# Designing a minibinder against a bacterial pyrophosphokinase

The target is bacterial 2-amino-4-hydroxy-6-hydroxymethyldihydropteridine pyrophosphokinase.

Target sequence: MTEAEYSCLDHVSGIISYIGIGSNLGNPVEMCLDAVRRIASVDGIALLRCSSLYRTEPFGLKNQDWFVNAVAEVRTSLSARKLLQTLMQIEREMGRVREIHWGPRVIDLDILLFGQEVIKEDDLVIPHPELHKRRFVLVPLNELASYAIHPAFGVSVKGLMQRLQDDSRVERISIT

Starting minibinder: MRRPRASQFEFMLEMLIEFADFLTPEERRAAVERLKPEDEYYREHRGGRSRRARRLLERFLAFL

The two are predicted to dock like this:
């Protein structure tokens, strides 16, 4: 049977999207893992893979504060707008630091890529404007999708990582 | 059927201009080819490019 015949019989529909996940509060590893589980539980989202967790130590921090970042690869039947709304709801459910006006969230969830779409609407910007600028985005994304193409630049994730000007430390977290 | 919006075309151009110095000449030319169908669609269906879109396109083409 040809690939076309197989596609007609058993094609899985949906758009491949990459979701950036980050936390620097509480137990950031557990927060990132909880976010992945919540994403995977959404009707209309199928979690395909999740990257390793990565540690980024911000320059100038005095104590044990550090960031944890990961990327989730999903297939979704949701629109980009509905996906954003869903991610925002997960962020709200996981909470915020209530004592600080404009206080930091427990978890940050960002749409990095949504198929090959280029979208700019108020609070919905795809590809994410920081995608090509930050090691904490590109390192985990490159783990999953080194050959994925940035739809504006026509450059692979691997190619973006090779051109990156960010020298911040990003280290894979061993979970054993 | 999804149709490009003027703001999405301009956004693509803004990103390309910002990143242009990190693109090879071949990648810049390929970007122009990707922009052509979007540009043609606007000319045929929306009465032409906005002044901002025209300015942005001219800026990016200057990198070639």
């Amino acid at each position: 049977m040809t690939e076309a015949e197989y596609s007609c019989l058993d094609h899985v529909s949906g758009i491949i999207s990459y979701i950036g996940i980050g936390s620097n509060l509480g137990n950031p590893v557990e927060m990132c893992l909880d976010a992945v589980r919540r994403i995977a539980s959404v009707d209309g989202i199928a979690l395909l893979r999740c990257s390793s967790l990565y540690r980024t130590e911000p320059f100038g921090l005095k104590n044990q504060d550090w960031f944890v970042n990961a990327v989730a690869e999903v297939r979704t039947s949701l629109s980009a707008r509905k996906l954003l709304q869903t991610l925002m709801q997960i962020e709200r459910e996981m909470g915020r630091v209530r004592e600080i006006h404009w206080g930091p969230r427990v978890i940050d969830l960002d749409i990095l890529l949504f198929g090959q779409e280029v979208i700019k609407e108020d609070d919905l910007v795809i590809p994410h404007p920081e995608l090509h600028k930050r090691r904490f985005v590109l390192v985990p994304l490159n783990e999953l999708a080194s050959y994925a193409i940035h739809p504006a630049f026509g450059v692979s994730v691997k190619g973006l990582m090779q051109r990156l000007q960010d020298d911040s430390r990003v280290e894979r977290i061993s979970i054993t | 059927m999804r149709r490009p919006r003027a703001s999405q075309f301009e956004f693509m151009l803004e990103m390309l201009i910002e990143f242009a110095d990190f693109l090879t000449p071949e990648e810049r030319r390929a970007a122009v080819e990707r922009l052509k169908p979007e540009d043609e669609y606007y000319r045929e269906h929306r009465g032409g490019r906005s002044r901002r879109a025209r300015r942005l396109l001219e800026r990016f083409l200057a990198f070639l």

Every structure and binding effect described here is a computational prediction, not a measurement.

## The middle of the binder's first helix

If the binder takes on Leu16Val/Glu18Gln, its engagement with the target will likely be severely impaired. In the starting design, Leu16 rests against the target's Phe153 and Glu18 forms a salt bridge with its Lys133. Valine has a shorter reach and glutamine has no charge, so either could be responsible. The candidate yields no reliable bound structure, and the starting design remains the running best.

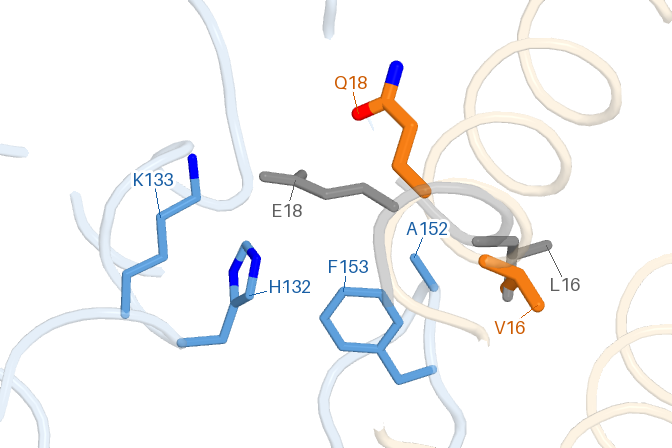
Leu16Val/Glu18Gln near the target's Lys133 and Phe153, with old side chains in gray, new ones in orange and target residues in blue. The close-ups each come from a single predicted structure, whose polar contacts are dashed; the text follows the consensus of the predictions, so the two can differ.

Arg2Trp/Phe11Gly/Glu18His likely disfavors complex formation strongly. The model cannot place this candidate with confidence. Arg2 has no lasting contact to lose, but Phe11 covers the target's Val118, Ile119, Lys120 and Val125. Glycine removes that ring and tends to loosen helices, while histidine cannot supply Glu18's negative charge.

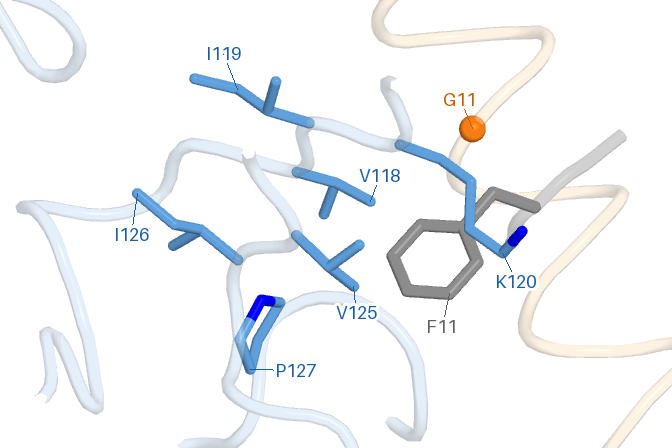
Phe11Gly beside the target's Val118, Ile119, Lys120 and Val125.

The Ser7Ala/Phe19Tyr form of the binder is predicted to grip the target more tightly, and it becomes the running best. Tyr19 touches the same target residues as phenylalanine (His132, Phe153 and Leu160), and Ala7, like serine, only grazes the target's Lys120. The binder even loses Gln8's contact with Ile119 and Glu14's salt bridge to Lys120. The contacts do not explain the gain, though alanine may help by stabilizing the helix.

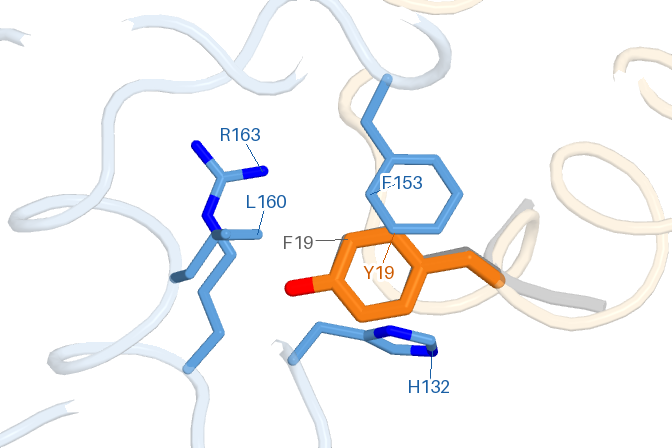
Phe19Tyr among the target's His132, Phe153, Leu160 and Arg163.

## The first helix and the loop that follows

Following Ala7Ser/Glu18Asn/Leu23Ile, the modelled complex shows greatly impaired binding. No dependable binding mode emerges. Serine at position 7 was tolerated in the starting design, and the loop residue Leu23 only brushes the target's Phe153, Val155 and Arg163. That makes Glu18Asn the leading suspect, since a short, neutral amide cannot form the salt bridge to Lys133.

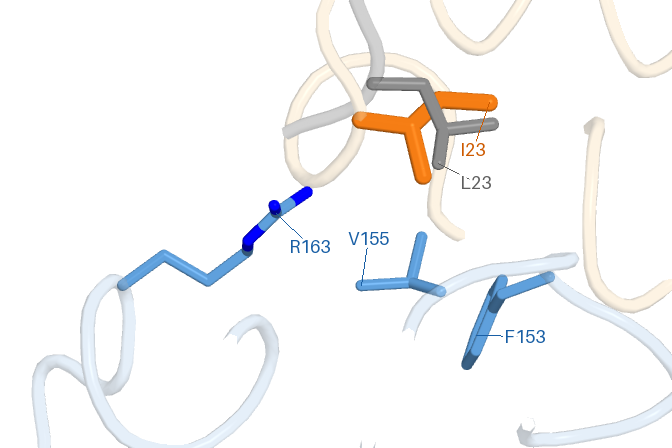
Leu23Ile near the target's Phe153, Val155 and Arg163.

If the binder takes on Phe11Ile/Glu18Tyr/Glu27Asp, its engagement with the target will likely be much weaker. Isoleucine replaces the broad ring lying on the target's Val118 and Val125, and tyrosine removes the charge facing Lys133. In the binder's second helix, aspartate shortens the acid that pairs with the target's Arg163. The resulting placement is too uncertain to show which change matters most.

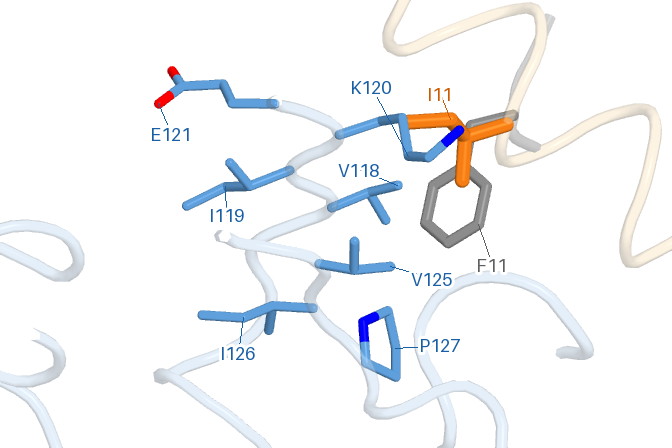
Phe11Ile, laid onto the earlier design's pose, beside the target's Val118, Lys120 and Val125.

Gln8Asn/Met15Ser/Tyr19Phe likely works strongly against complex formation. Asn8 still touches the target's Val118 and adds hydrogen bonds to the backbone of Val118 and Lys120, while Phe19 keeps tyrosine's partners. Met15, however, lies against the target's Ala152 and Phe153, and serine reaches only Phe153. A small polar residue probably leaves this greasy patch poorly filled, although undoing Phe19Tyr may also contribute. Extra hydrogen bonds do not guarantee a better design.

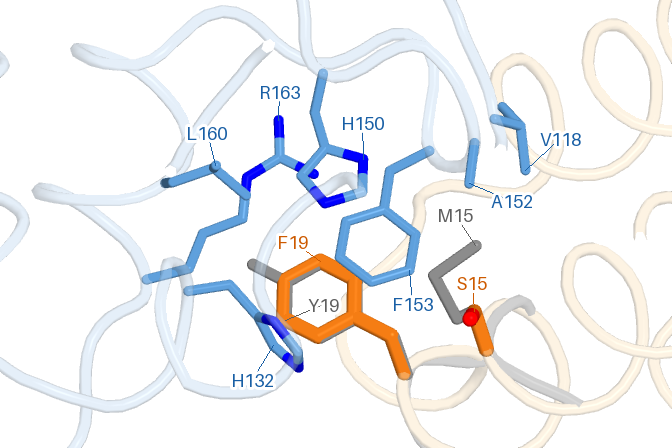
Tyr19Phe and Met15Ser near the target's His132, Ala152, Phe153 and Leu160.

The Met12Leu/Glu18Phe/Leu23Asp form of the binder is expected to hold the target far less tightly. It has no trustworthy bound structure. Leucine reshapes the side chain touching the target's Val118, and aspartate puts a charge near its nonpolar Phe153 and Val155. Once again the acid facing Lys133 is gone, and a hydrophobic ring is an unlikely substitute beside a charged lysine.

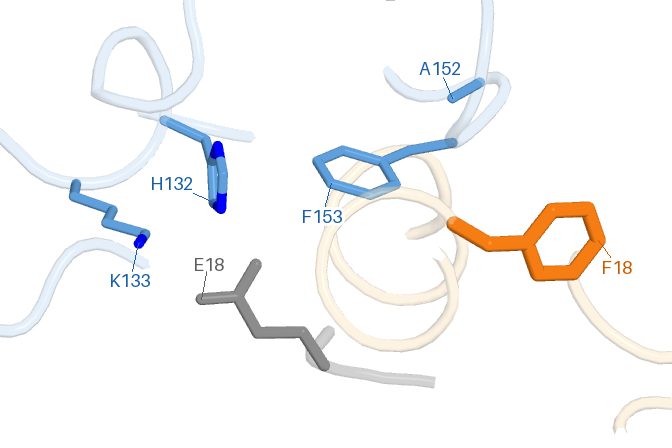
Glu18Phe, laid onto the earlier design's pose, near the target's His132 and Lys133.

## Around the target's Val118 and Ala152

Following Gln8Ala/Phe11Tyr/Ile17Val, the complex shows improved predicted binding, and this candidate becomes the running best. Tyr11 gives up phenylalanine's contacts with the target's Val118 and Ile119, stays on Lys120 and Val125, and gains a hydrogen bond to the backbone of Pro127. Its hydroxyl plausibly anchors a ring that already suits the site. Ala8 keeps the Val118 contact, and position 17 stays clear of the target. The binder's Glu14 also regains its salt bridge to Lys120, and Met15 now reaches the target's His150. Tyr11 is an appealing explanation, but no candidate isolates it.

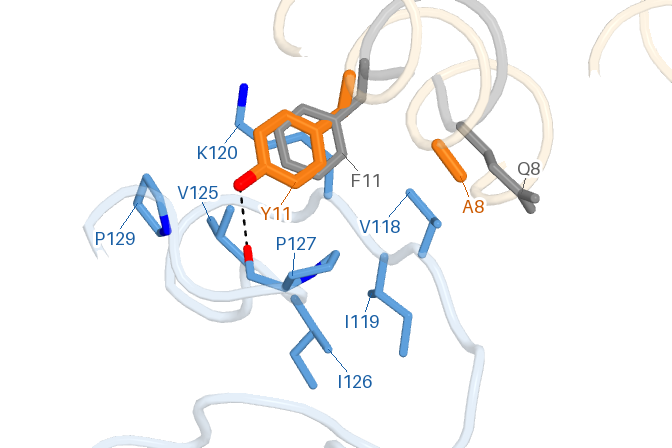
Phe11Tyr and Gln8Ala beside the target's Val118, Lys120, Val125 and Pro127.

If the binder takes on Met12Tyr/Leu16Met/Phe22Gln, its engagement with the target will likely be impaired. Tyr12 keeps methionine's contact with the target's Ala152 but loses Val118, while Met16 adds Ala152 to leucine's contact with Phe153. Gln22 retains the backbone hydrogen bond to the target's Arg163 but no longer lies against Gln165 as the ring did. The Glu14–Lys120 bridge and the Met15–His150 contact also disappear. These losses seem to outweigh the gain, and the running best stands.

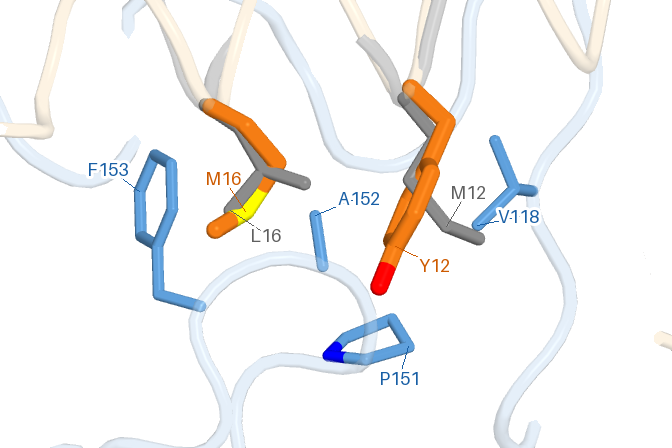
Met12Tyr and Leu16Met near the target's Val118, Ala152 and Phe153.

Ala8Met/Met15Ala/Glu27Asn likely disfavors complex formation by a wide margin. The model finds no convincing way to seat this binder. Alanine removes most of the side chain that touches the target's His150, Ala152 and Phe153, which together with the serine result suggests that position 15 needs bulk. Still, methionine could crowd the target's Val118, and asparagine cannot preserve the salt bridge to Arg163.

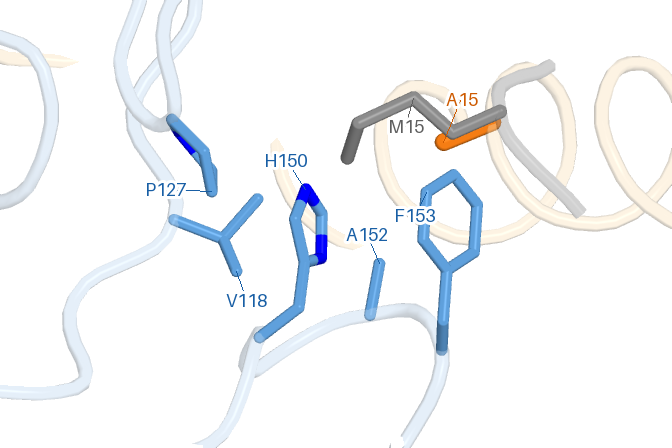
Met15Ala, laid onto the earlier design's pose, near the target's His150, Ala152 and Phe153.

## The first helix and the target's lysines

The Ala8Gly/Glu14Arg/Glu18Arg form of the binder is predicted to grip the target much less tightly. Both glutamates pair with target lysines, Lys120 and Lys133, but neither arginine finds a steady partner, as expected when like charges meet. Gly8 only skims Val118 and Lys120. The binder's rings shift too: Tyr11 picks up Val118, Tyr19 trades Leu160 for Lys133, and Phe22 trades Gln165 for Leu160. Its Arg34 loses a hydrogen bond to the backbone of Phe153. Charge reversal is the likeliest cause of the decline.

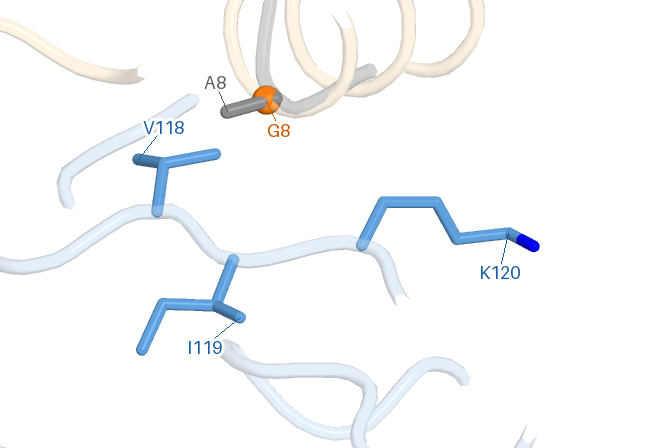
Ala8Gly beside the target's Val118, Ile119 and Lys120.

Following Pro4Val/Ala6Leu/Met15Leu, the modelled complex shows improved binding, making this the running best. Leu15 keeps methionine's contacts with the target's Ala152 and Phe153 and lets go of His150. The binder's Glu18 gains a hydrogen bond to the target's His132, while Met12 loses Val118. Val4, like proline, hardly reaches the target's Glu121, and position 6 has no stable contact before or after. Leucine may offer enough nonpolar bulk with less flexibility than methionine, though the other mutations could help by changing the start of the helix.

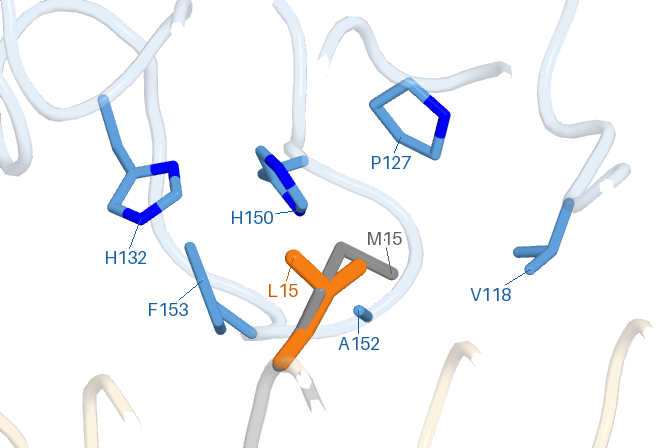
Met15Leu near the target's His132, His150, Ala152 and Phe153.

## The end of the first helix and the outer surface

If the binder takes on Met1Phe/Phe22Ile/Glu40Arg, its engagement with the target will likely be greatly reduced. Positions 1 and 40 make no lasting target contact in either form. Ile22 keeps the backbone hydrogen bond to the target's Arg163 but loses the ring's contact with Gln165. The binder's Leu23 settles against Phe153, yet Glu14 lets go of Lys120, and Glu18 of both His132 and Lys133. Those lost polar contacts may account for the size of the drop.

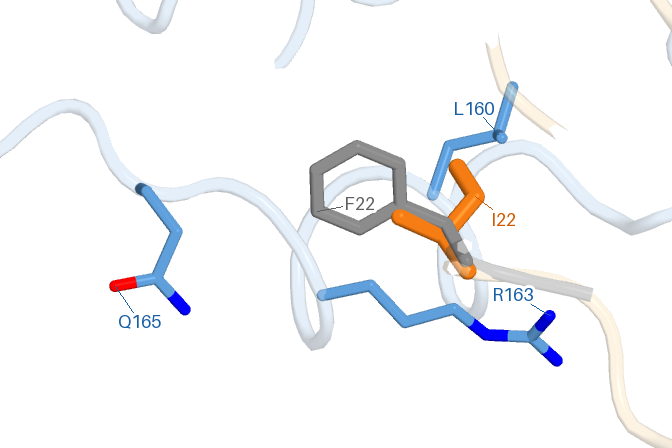
Phe22Ile near the target's Leu160, Arg163 and Gln165.

Arg3Pro/Phe22Ile likely disfavors complex formation. Neither residue at position 3 holds on to the target. Ile22 now simply leans on the target's Arg163, without the backbone hydrogen bond or the Gln165 contact. A branched side chain may fit this spot less well than a flat ring, although proline could have its own effect on the helix.

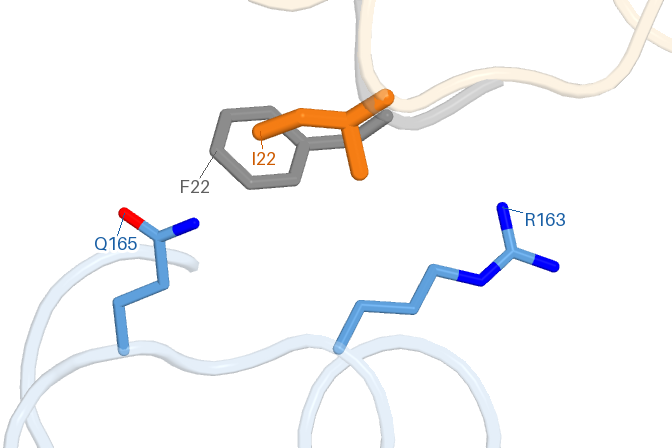
Phe22Ile beside the target's Arg163 and Gln165.

The Phe22Ile/Asp39Tyr/Arg55Glu form of the binder is expected to grip the target less tightly. Positions 39 and 55, in the second and third helices, stay out of steady contact. Ile22 again keeps only a side-by-side contact with the target's Arg163, and Glu18 loses its hydrogen bond to His132. Phe22Ile has now accompanied a decline with several different companions, which points to the value of the ring.

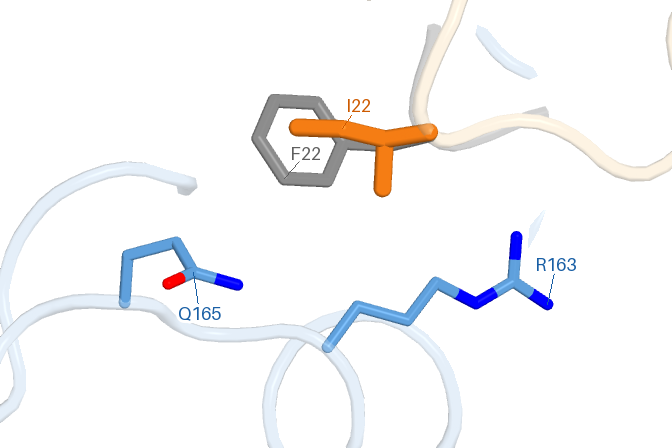
Phe22Ile with the target's Arg163 and Gln165.

Following Pro37Ala/Asp39Tyr/Ala62Arg, the complex shows impaired predicted binding. None of these positions steadily touches the target, before or after. Even so, the binder's Glu18 loses its hydrogen bond to His132, and Arg34 its bond to the backbone of Phe153. The effect is presumably indirect, perhaps a small change in how the helices sit.

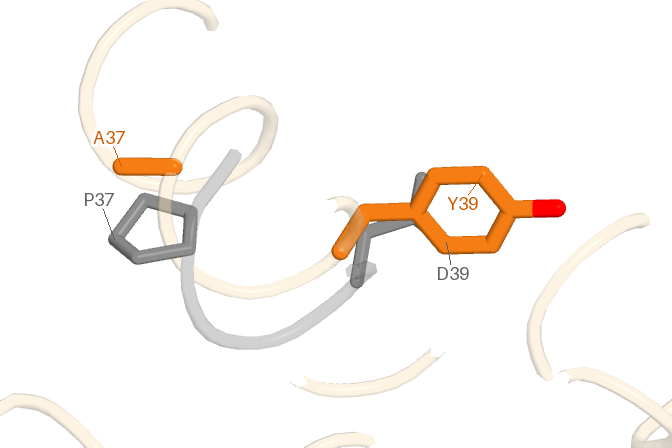
Pro37Ala and Asp39Tyr, with no target residue close enough to be drawn.

## What the target asks of a binder

The best design overall is the Pro4Val/Ala6Leu/Met15Leu candidate, which also carries Ser7Ala/Phe19Tyr and Gln8Ala/Phe11Tyr/Ile17Val. It is predicted to bind far better than the starting design, with a confidently modelled interface.

Final sequence: MRRVRLAAFEYMLELLVEYADFLTPEERRAAVERLKPEDEYYREHRGGRSRRARRLLERFLAFL

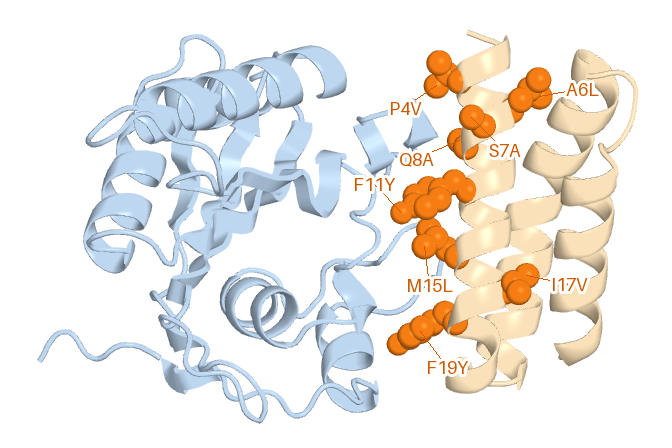
The whole final complex, with the target in pale blue, the binder in pale orange and side chains that differ from the start as orange spheres.

The predictions favor a first helix with a nonpolar face and well-placed aromatic rings. In the final model, the binder's Tyr11 lies on the target's Val118, Lys120, Val125 and Ile126 and hydrogen-bonds to the backbone of Pro127, with a small Ala8 beside Val118. Met12, Leu15 and Leu16 cover the target's Ala152–Phe153 patch. Tyr19 meets His132, Phe153 and Leu160, and Phe22 rests on Gln165 while making a backbone hydrogen bond to Arg163.

They also favor acids opposite the target's positive charges: Glu14 for Lys120, Glu27 for Arg163 and especially Glu18 for Lys133, with a further hydrogen bond to His132. Every candidate that replaces Glu18 fares far worse, though always alongside other mutations. From the second helix, Arg34 binds the target's backbone at Ala152 and Phe153.

The changes to avoid, on these predictions, are removing or reversing those negative charges, shrinking position 15 to serine or alanine, and giving up the rings at positions 11 and 22. Even mutations away from the interface can weaken modelled binding.